Substitutions in a nanobody against a MaoC-like domain-containing protein

The target is a MaoC-like domain-containing protein from Alphaproteobacteria.

Target sequence: MTAVGDILPEFVVDPVDAEAMKEWAVFLHDPNPIHLDATVVQAKGLGDRVINQGPANVAYVMNMLAAAFPGATLTAIESRFVDNVYAGERVVASGAITAIADGAVTCTIALVAGDGRPVITGTASMRLP

Starting nanobody (VHH), numbered sequentially along the chain: EVQLVESGGGLVQAGGSLRLSCVASGIISDLNFIAWYRQPPGNERDWVATIYLGKISYADSVKGRFTVSRDNAKNTLYLQMNSLEPEDTATYYCWDAERDIWGQGTLVTVSS

Computed backbone of the complex, before any changes:
Amino acid sequence: MTAVGDILPEFVVDPVDAEAMKEWAVFLHDPNPIHLDATVVQAKGLGDRVINQGPANVAYVMNMLAAAFPGATLTAIESRFVDNVYAGERVVASGAITAIADGAVTCTIALVAGDGRPVITGTASMRLP
Amino acid sequence: EVQLVESGGGLVQAGGSLRLSCVASGIISDLNFIAWYRQPPGNERDWVATIYLGKISYADSVKGRFTVSRDNAKNTLYLQMNSLEPEDTATYYCWDAERDIWGQGTLVTVSS
Repeated sequence: MTAVGDILPEFVVDPVDAEAMKEWAVFLHDPNPIHLDATVVQAKGLGDRVINQGPANVAYVMNMLAAAFPGATLTAIESRFVDNVYAGERVVASGAITAIADGAVTCTIALVAGDGRPVITGTASMRLP
Repeated sequence: EVQLVESGGGLVQAGGSLRLSCVASGIISDLNFIAWYRQPPGNERDWVATIYLGKISYADSVKGRFTVSRDNAKNTLYLQMNSLEPEDTATYYCWDAERDIWGQGTLVTVSS
């Protein structure tokens, strides 16, 4: 990863695991049942599968950044949540370098559901080691 | 400032075709992350298609019927819509995901 325009290695989760959402709920102290109970999701008109936690989705993007820039420090991440991720979906984190200066790198970032449906858009900045 | 302007909407019979345009203006060097969305009357916006980092993806409901293309010299993104169905009736928007800028939309009405 040495130039503006370079595409980062993707980070893929396939499939997003409903059991992992239970662990995320405990870790985040987030009892919201849309992450745990598909019947609640149905009752709310949001589909028929549990919905992944927003912070878990951001973690996938952070994993991509860590793989792309080993030893770097994440200094900023700005994320816009556009849509939900459902259990069973394939998701892909991706990005590209938009700026490099003075030991710092800025990237665009995205998380998309398997067919390319946007879930997260944003930017991230890192300080290289 | 970047602006996006959609055009090409109109009334068309089922089975027909339309070509929508999204013209980008302002200070733009590229359009790396652009999407088409549509909003059916009285409903939420639905994802239609994405161009991201040179890769084009489509929602299942439009695959094989809709095609995205671009003309970089004109800063224009196109959505070619074939085999239109009444369920395609919506206001169509282009969205620059990187800059979070939406166009004003163009209405497509598909009559049965």

Nothing here comes from an experiment: the structures and all effects on binding are computed predictions.

(1) I28→L, in CDR1, leaves predicted binding about the same as in the starting design, which is the first parent. Neither isoleucine nor leucine keeps up any contact with the target, so the change in branching probably matters little to the interface. The parent keeps I28.

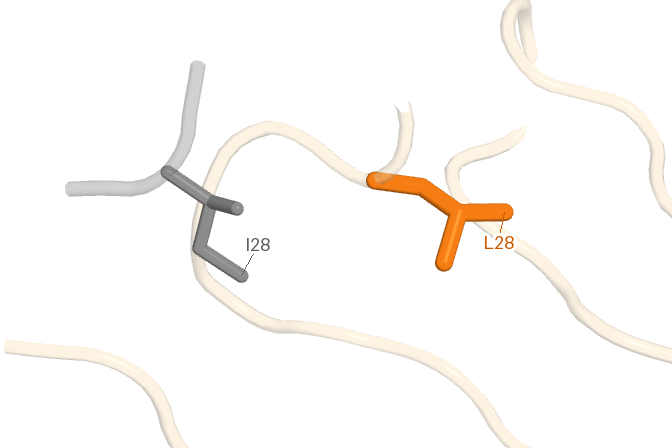
I28→L, with the old binder laid onto the new pose, the old side chain gray and the new one orange; target residues, blue in close-ups, are too distant to be drawn here. In every panel, a dashed line is a polar contact in that particular model; only those that persist from model to model count as bonds in the text.

(2) F33→S, in CDR1, is predicted to destabilize the complex greatly. The parent's phenyl ring rests against target A110, P118 and T121, a largely nonpolar patch on the strands, whereas the serine variant cannot be placed reliably on the target. A small polar side chain probably leaves this patch uncovered. F33 stays.

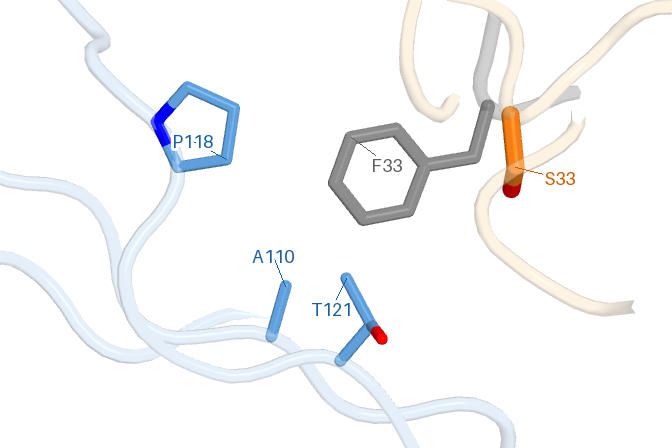
F33→S, with target A110, P118 and T121.

(3) With A97→P, in CDR3, the modelled interface deteriorates sharply. The alanine backbone forms a hydrogen bond with target R80; proline preserves it and also leans against target T121. These contacts do not explain the loss. Proline restricts the backbone and lacks an amide hydrogen, either of which may suit this loop poorly. The substitution is dropped.

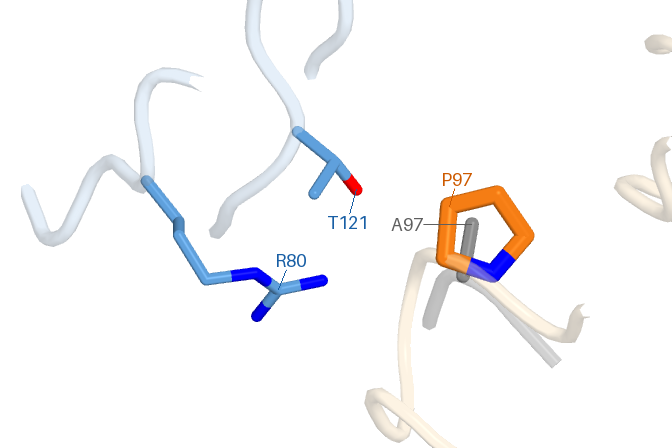
A97→P, with target R80 and T121.

(4) The CDR3 variant W95→I is predicted to bind far worse. Tryptophan spans target V82, P118 and T121, sharing part of its patch with binder F33, and with isoleucine no dependable binding mode emerges. Since both side chains are hydrophobic, the breadth of the indole ring seems to be what matters. W95 is retained.

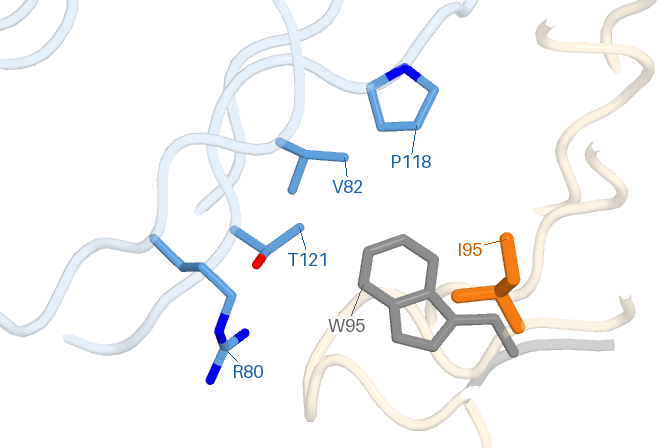
W95→I, with target R80, V82, P118 and T121.

(5) Y58→N, in CDR2, has no clear effect on the predicted stability of the complex. Tyrosine and asparagine both only graze target D115, which may be why the ring is dispensable. A hydrogen bond appears between the backbone of binder A97 and target T121, without evident net benefit. The parent is unchanged.

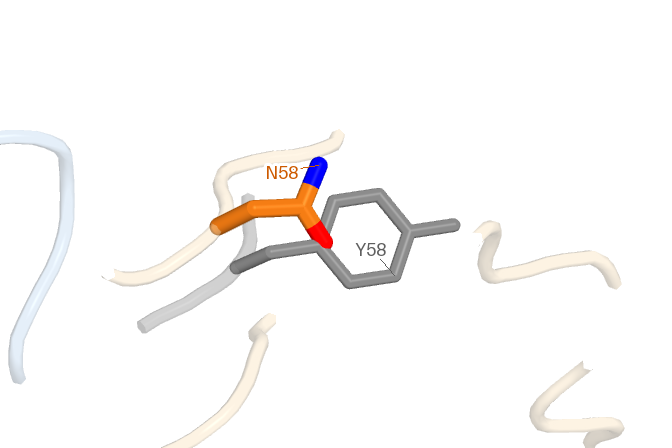
Y58→N, with no target residue near enough to be drawn.

(6) S57→D, in CDR2, is predicted to destabilize the complex severely. Serine makes only glancing contact with target D115 and G116, and the position of the aspartate variant on the target is uncertain. A plausible cause is repulsion between the new carboxylate and that of target D115. S57 stays.

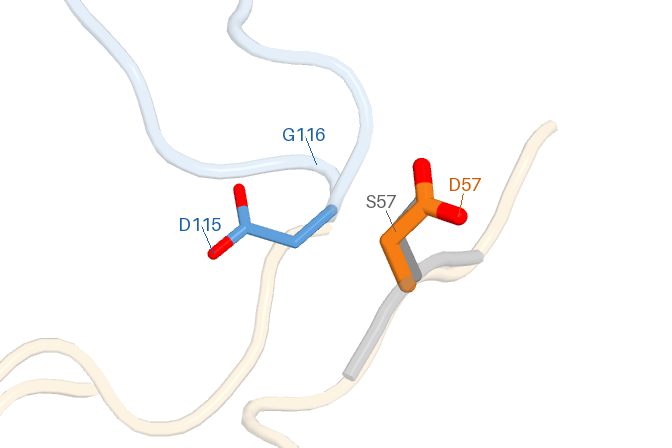
S57→D, with target D115 and G116.

(7) The charge reversal D100→K, in CDR3, gives a variant predicted to bind much worse. The parent's aspartate lies against target R80 and forms a salt bridge with it; the lysine variant yields no trustworthy arrangement of the complex. Lysine probably replaces attraction to the arginine with repulsion. D100 is kept.

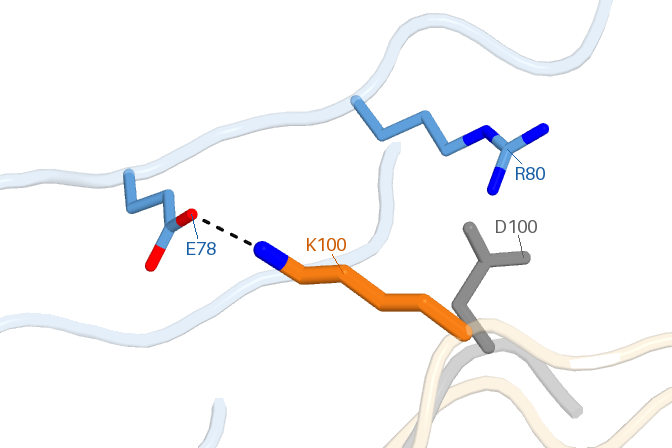
D100→K, with target E78 and R80.

(8) With S57→E, in CDR2, the modelled interface deteriorates greatly. Glutamate presses against target D115 and G116, which serine merely brushes, and binder K55 gains a salt bridge to target E10. The added contacts apparently cannot offset placing an acid beside target D115, a reading that also fits the aspartate variant. Serine is again retained.

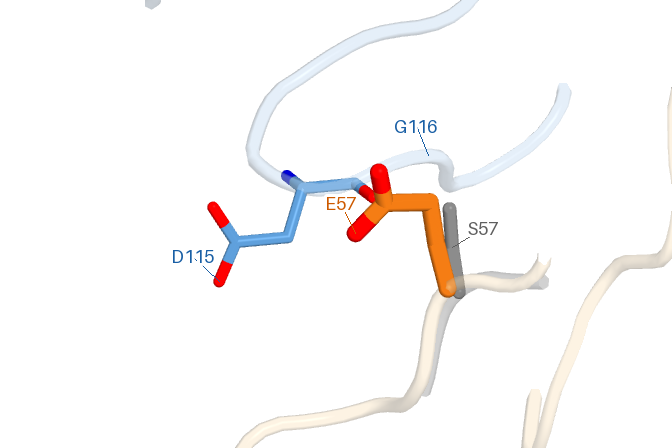
S57→E, with target D115 and G116.

(9) A97→D, in CDR3, is predicted to destabilize the complex strongly. Alanine engages target R80 through its backbone, while the aspartate variant has no reliable pose from which to read contacts. The nearby arginine does not make an acid welcome. Taken with the proline result, this suggests that the position has little room for a side chain. The parent keeps A97.

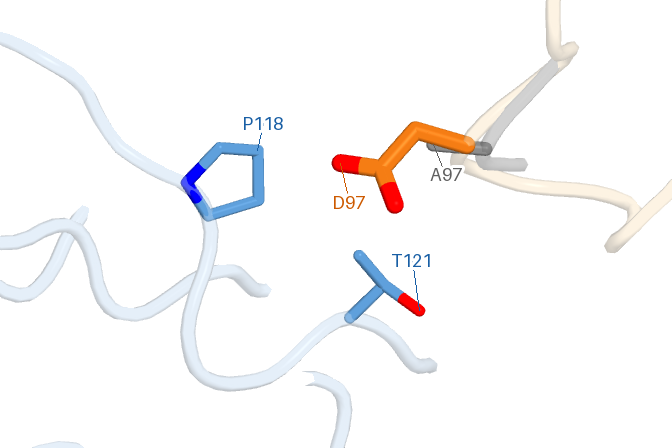
A97→D, with the variant laid onto the parent's pose beside target P118 and T121.

(10) The CDR3 variant A97→G is predicted to bind better. Glycine keeps the backbone hydrogen bond to target R80 and also bonds to target T121. Elsewhere, binder Y52 comes to rest on target S94, binder T50 loses its hydrogen bond to the target G116 backbone, and binder E98 no longer lies against target T108. Removing the methyl group may let the main chain fit the target's strands more closely. The T121 bond is unlikely to be the whole reason, since it also appears with Y58→N. This variant becomes the parent.

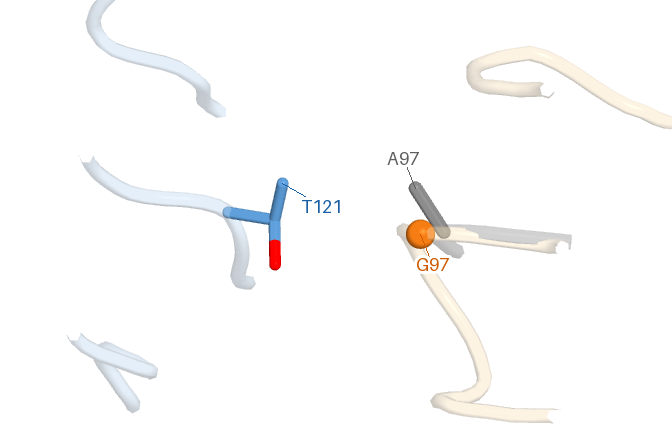
A97→G, with target T121.

(11) T50→R, in CDR2, is predicted to destabilize the complex greatly relative to the new parent. Threonine now only skims target G116 and P118, and the arginine variant cannot be positioned with confidence. A long, charged side chain may crowd the area around target P118, where the binder's aromatic residues gather. Light contact need not mean spare room. T50 stays.

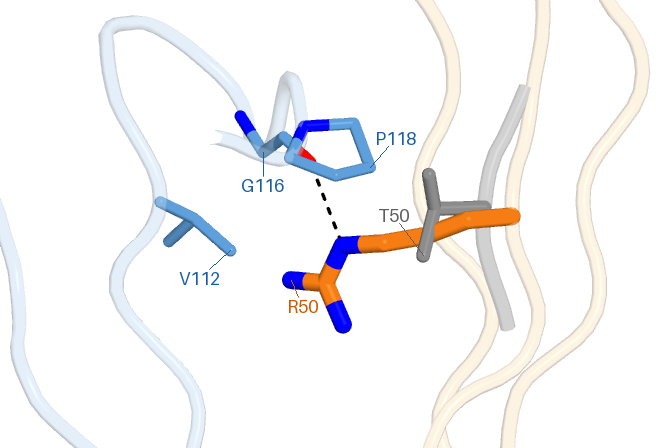
T50→R, with target V112, G116 and P118.

(12) With I56→L, in CDR2, the modelled interface is essentially unchanged. Neither residue engages the target consistently, and as at binder position 28, exchanging these isomers appears neutral. The substitution is not carried forward.

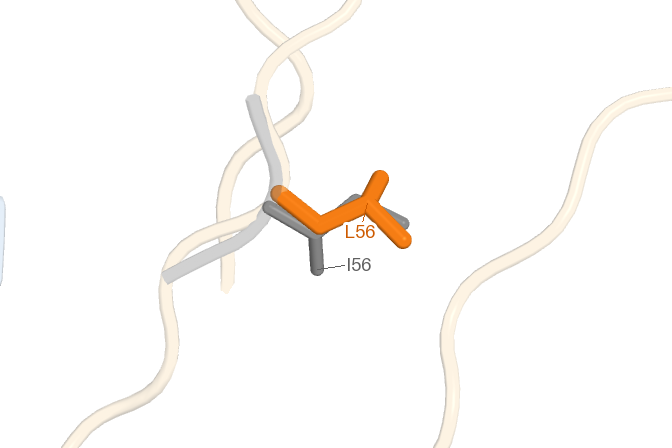
I56→L, with no target residue near enough to be drawn.

(13) The CDR3 variant G97→Y is predicted to bind far worse. The glycine backbone bonds to target R80 and T121, whereas tyrosine leaves the binding mode unresolved. Its ring probably prevents the loop from approaching closely. This fits the whole series at this position: glycine is favored over alanine, and alanine over the larger proline and aspartate. G97 is retained.

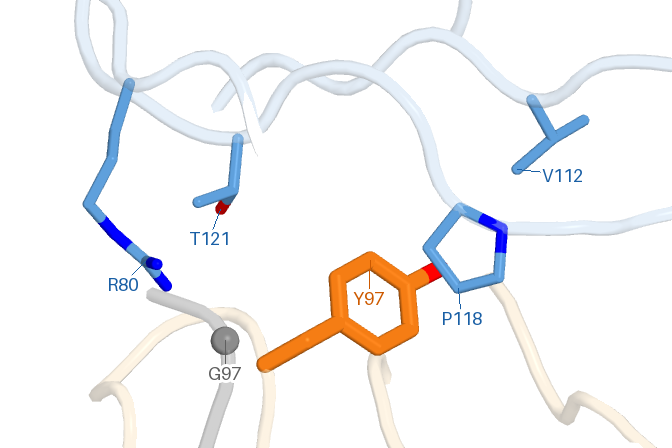
G97→Y, with target R80, V112, P118 and T121.

(14) L53→Y, in CDR2, is predicted to destabilize the complex. Leucine sits against target I7, G95 and A96. Tyrosine still reaches I7 and A96 and adds a hydrogen bond to target T108, but gives up the G95 contact, while binder Y52 loses its hydrogen bond to the target S94 backbone. The rigid ring may fit this nonpolar patch less well and disturb its neighbor. L53 stays.

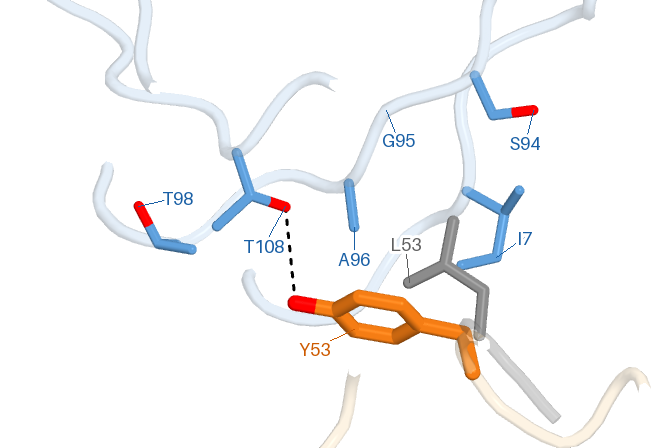
L53→Y, with target I7, S94, G95, A96, T98 and T108.

(15) With Y52→W, in CDR2, the modelled interface improves. In the parent, tyrosine touches target S94 and A110 and hydrogen-bonds to their backbones. Tryptophan hydrogen-bonds to S94 and extends across target G95, T108, I109 and A110. The backbone of binder E98 also gains a hydrogen bond to target R80, while binder W95 loses contact with target P118. The indole probably helps by covering more of the strand surface while still offering a hydrogen-bond donor. This variant becomes the parent.

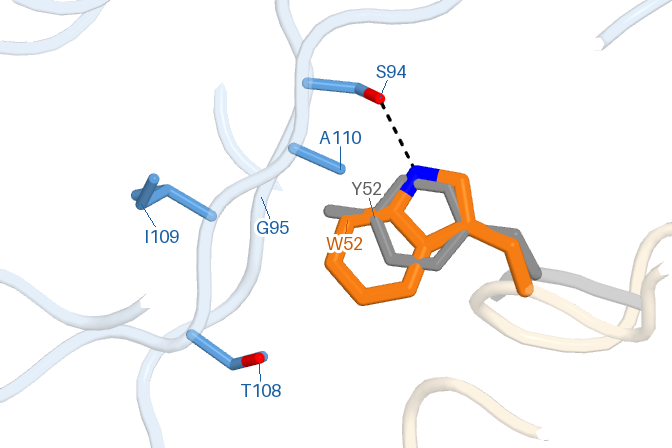
Y52→W, with target S94, G95, T108, I109 and A110.

(16) The CDR2 variant L53→E is predicted to bind much worse. Leucine in this parent lies against target I7 and G95; glutamate keeps the I7 contact and hydrogen-bonds to the G95 backbone. Binder T50 regains its bond to target G116, and binder W95 its contact with target P118, but binder N32 parts from target T108. Binder E98 trades its hydrogen bond with T108 for simple packing and leaves target T123. The loss may reflect the cost of drawing a carboxylate out of water onto a nonpolar patch. As with tyrosine here, a new hydrogen bond does not make up for replacing leucine, which is kept.

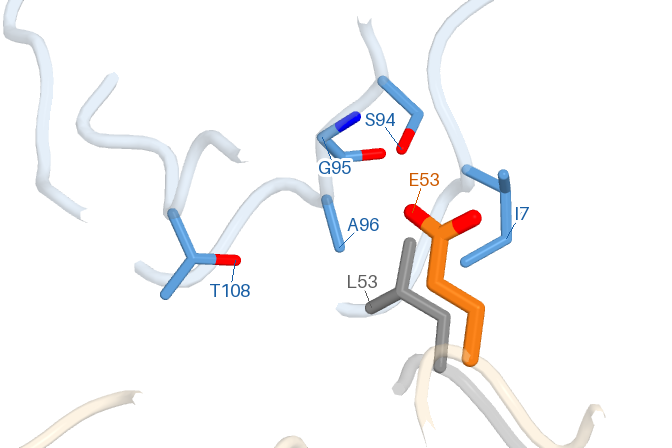
L53→E, with target I7, S94, G95, A96 and T108.

The best design carries A97→G and Y52→W. It is predicted to bind far better than the starting nanobody, and its interface is modelled with confidence.

Final sequence: EVQLVESGGGLVQAGGSLRLSCVASGIISDLNFIAWYRQPPGNERDWVATIWLGKISYADSVKGRFTVSRDNAKNTLYLQMNSLEPEDTATYYCWDGERDIWGQGTLVTVSS

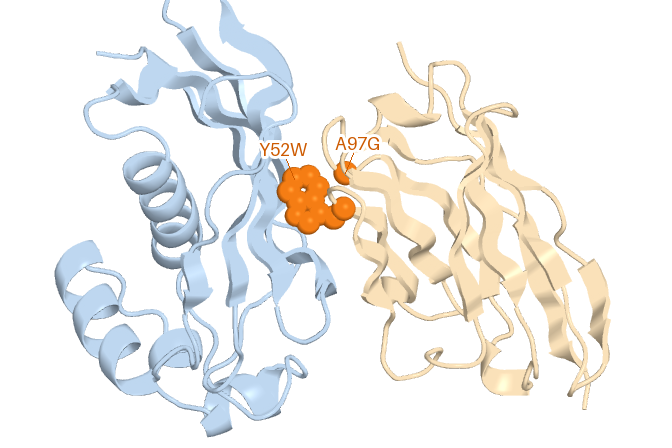
The whole final complex, with the target pale blue, the binder pale orange and the substitutions Y52→W and A97→G marked by orange spheres.

Against this target, the predictions favor broad aromatic side chains laid over the strands. Binder F33 covers target A110, P118 and T121; binder W95 covers target V82 and T121; and binder W52 covers target G95 and T108 to A110. Framework W47, which is not varied, adds contact with target G116 to P118. Beside these rings, leucine is preferred to tyrosine or glutamate at binder position 53, against target I7 and G95.

In CDR3, the predictions favor glycine at position 97, whose backbone bonds to target R80 and T121, and aspartate over lysine at position 100, although the final model shows D100 touching R80 without the original salt bridge. Small, neutral side chains suit binder positions 50 and 57, while the substitutions tried at 28, 56 and 58 make little difference. The predictions argue against shrinking the binder's aromatic residues at 33 or 95, adding bulk at 97, placing arginine at 50 or an acid at 53, and bringing new like charges up to target D115 or R80.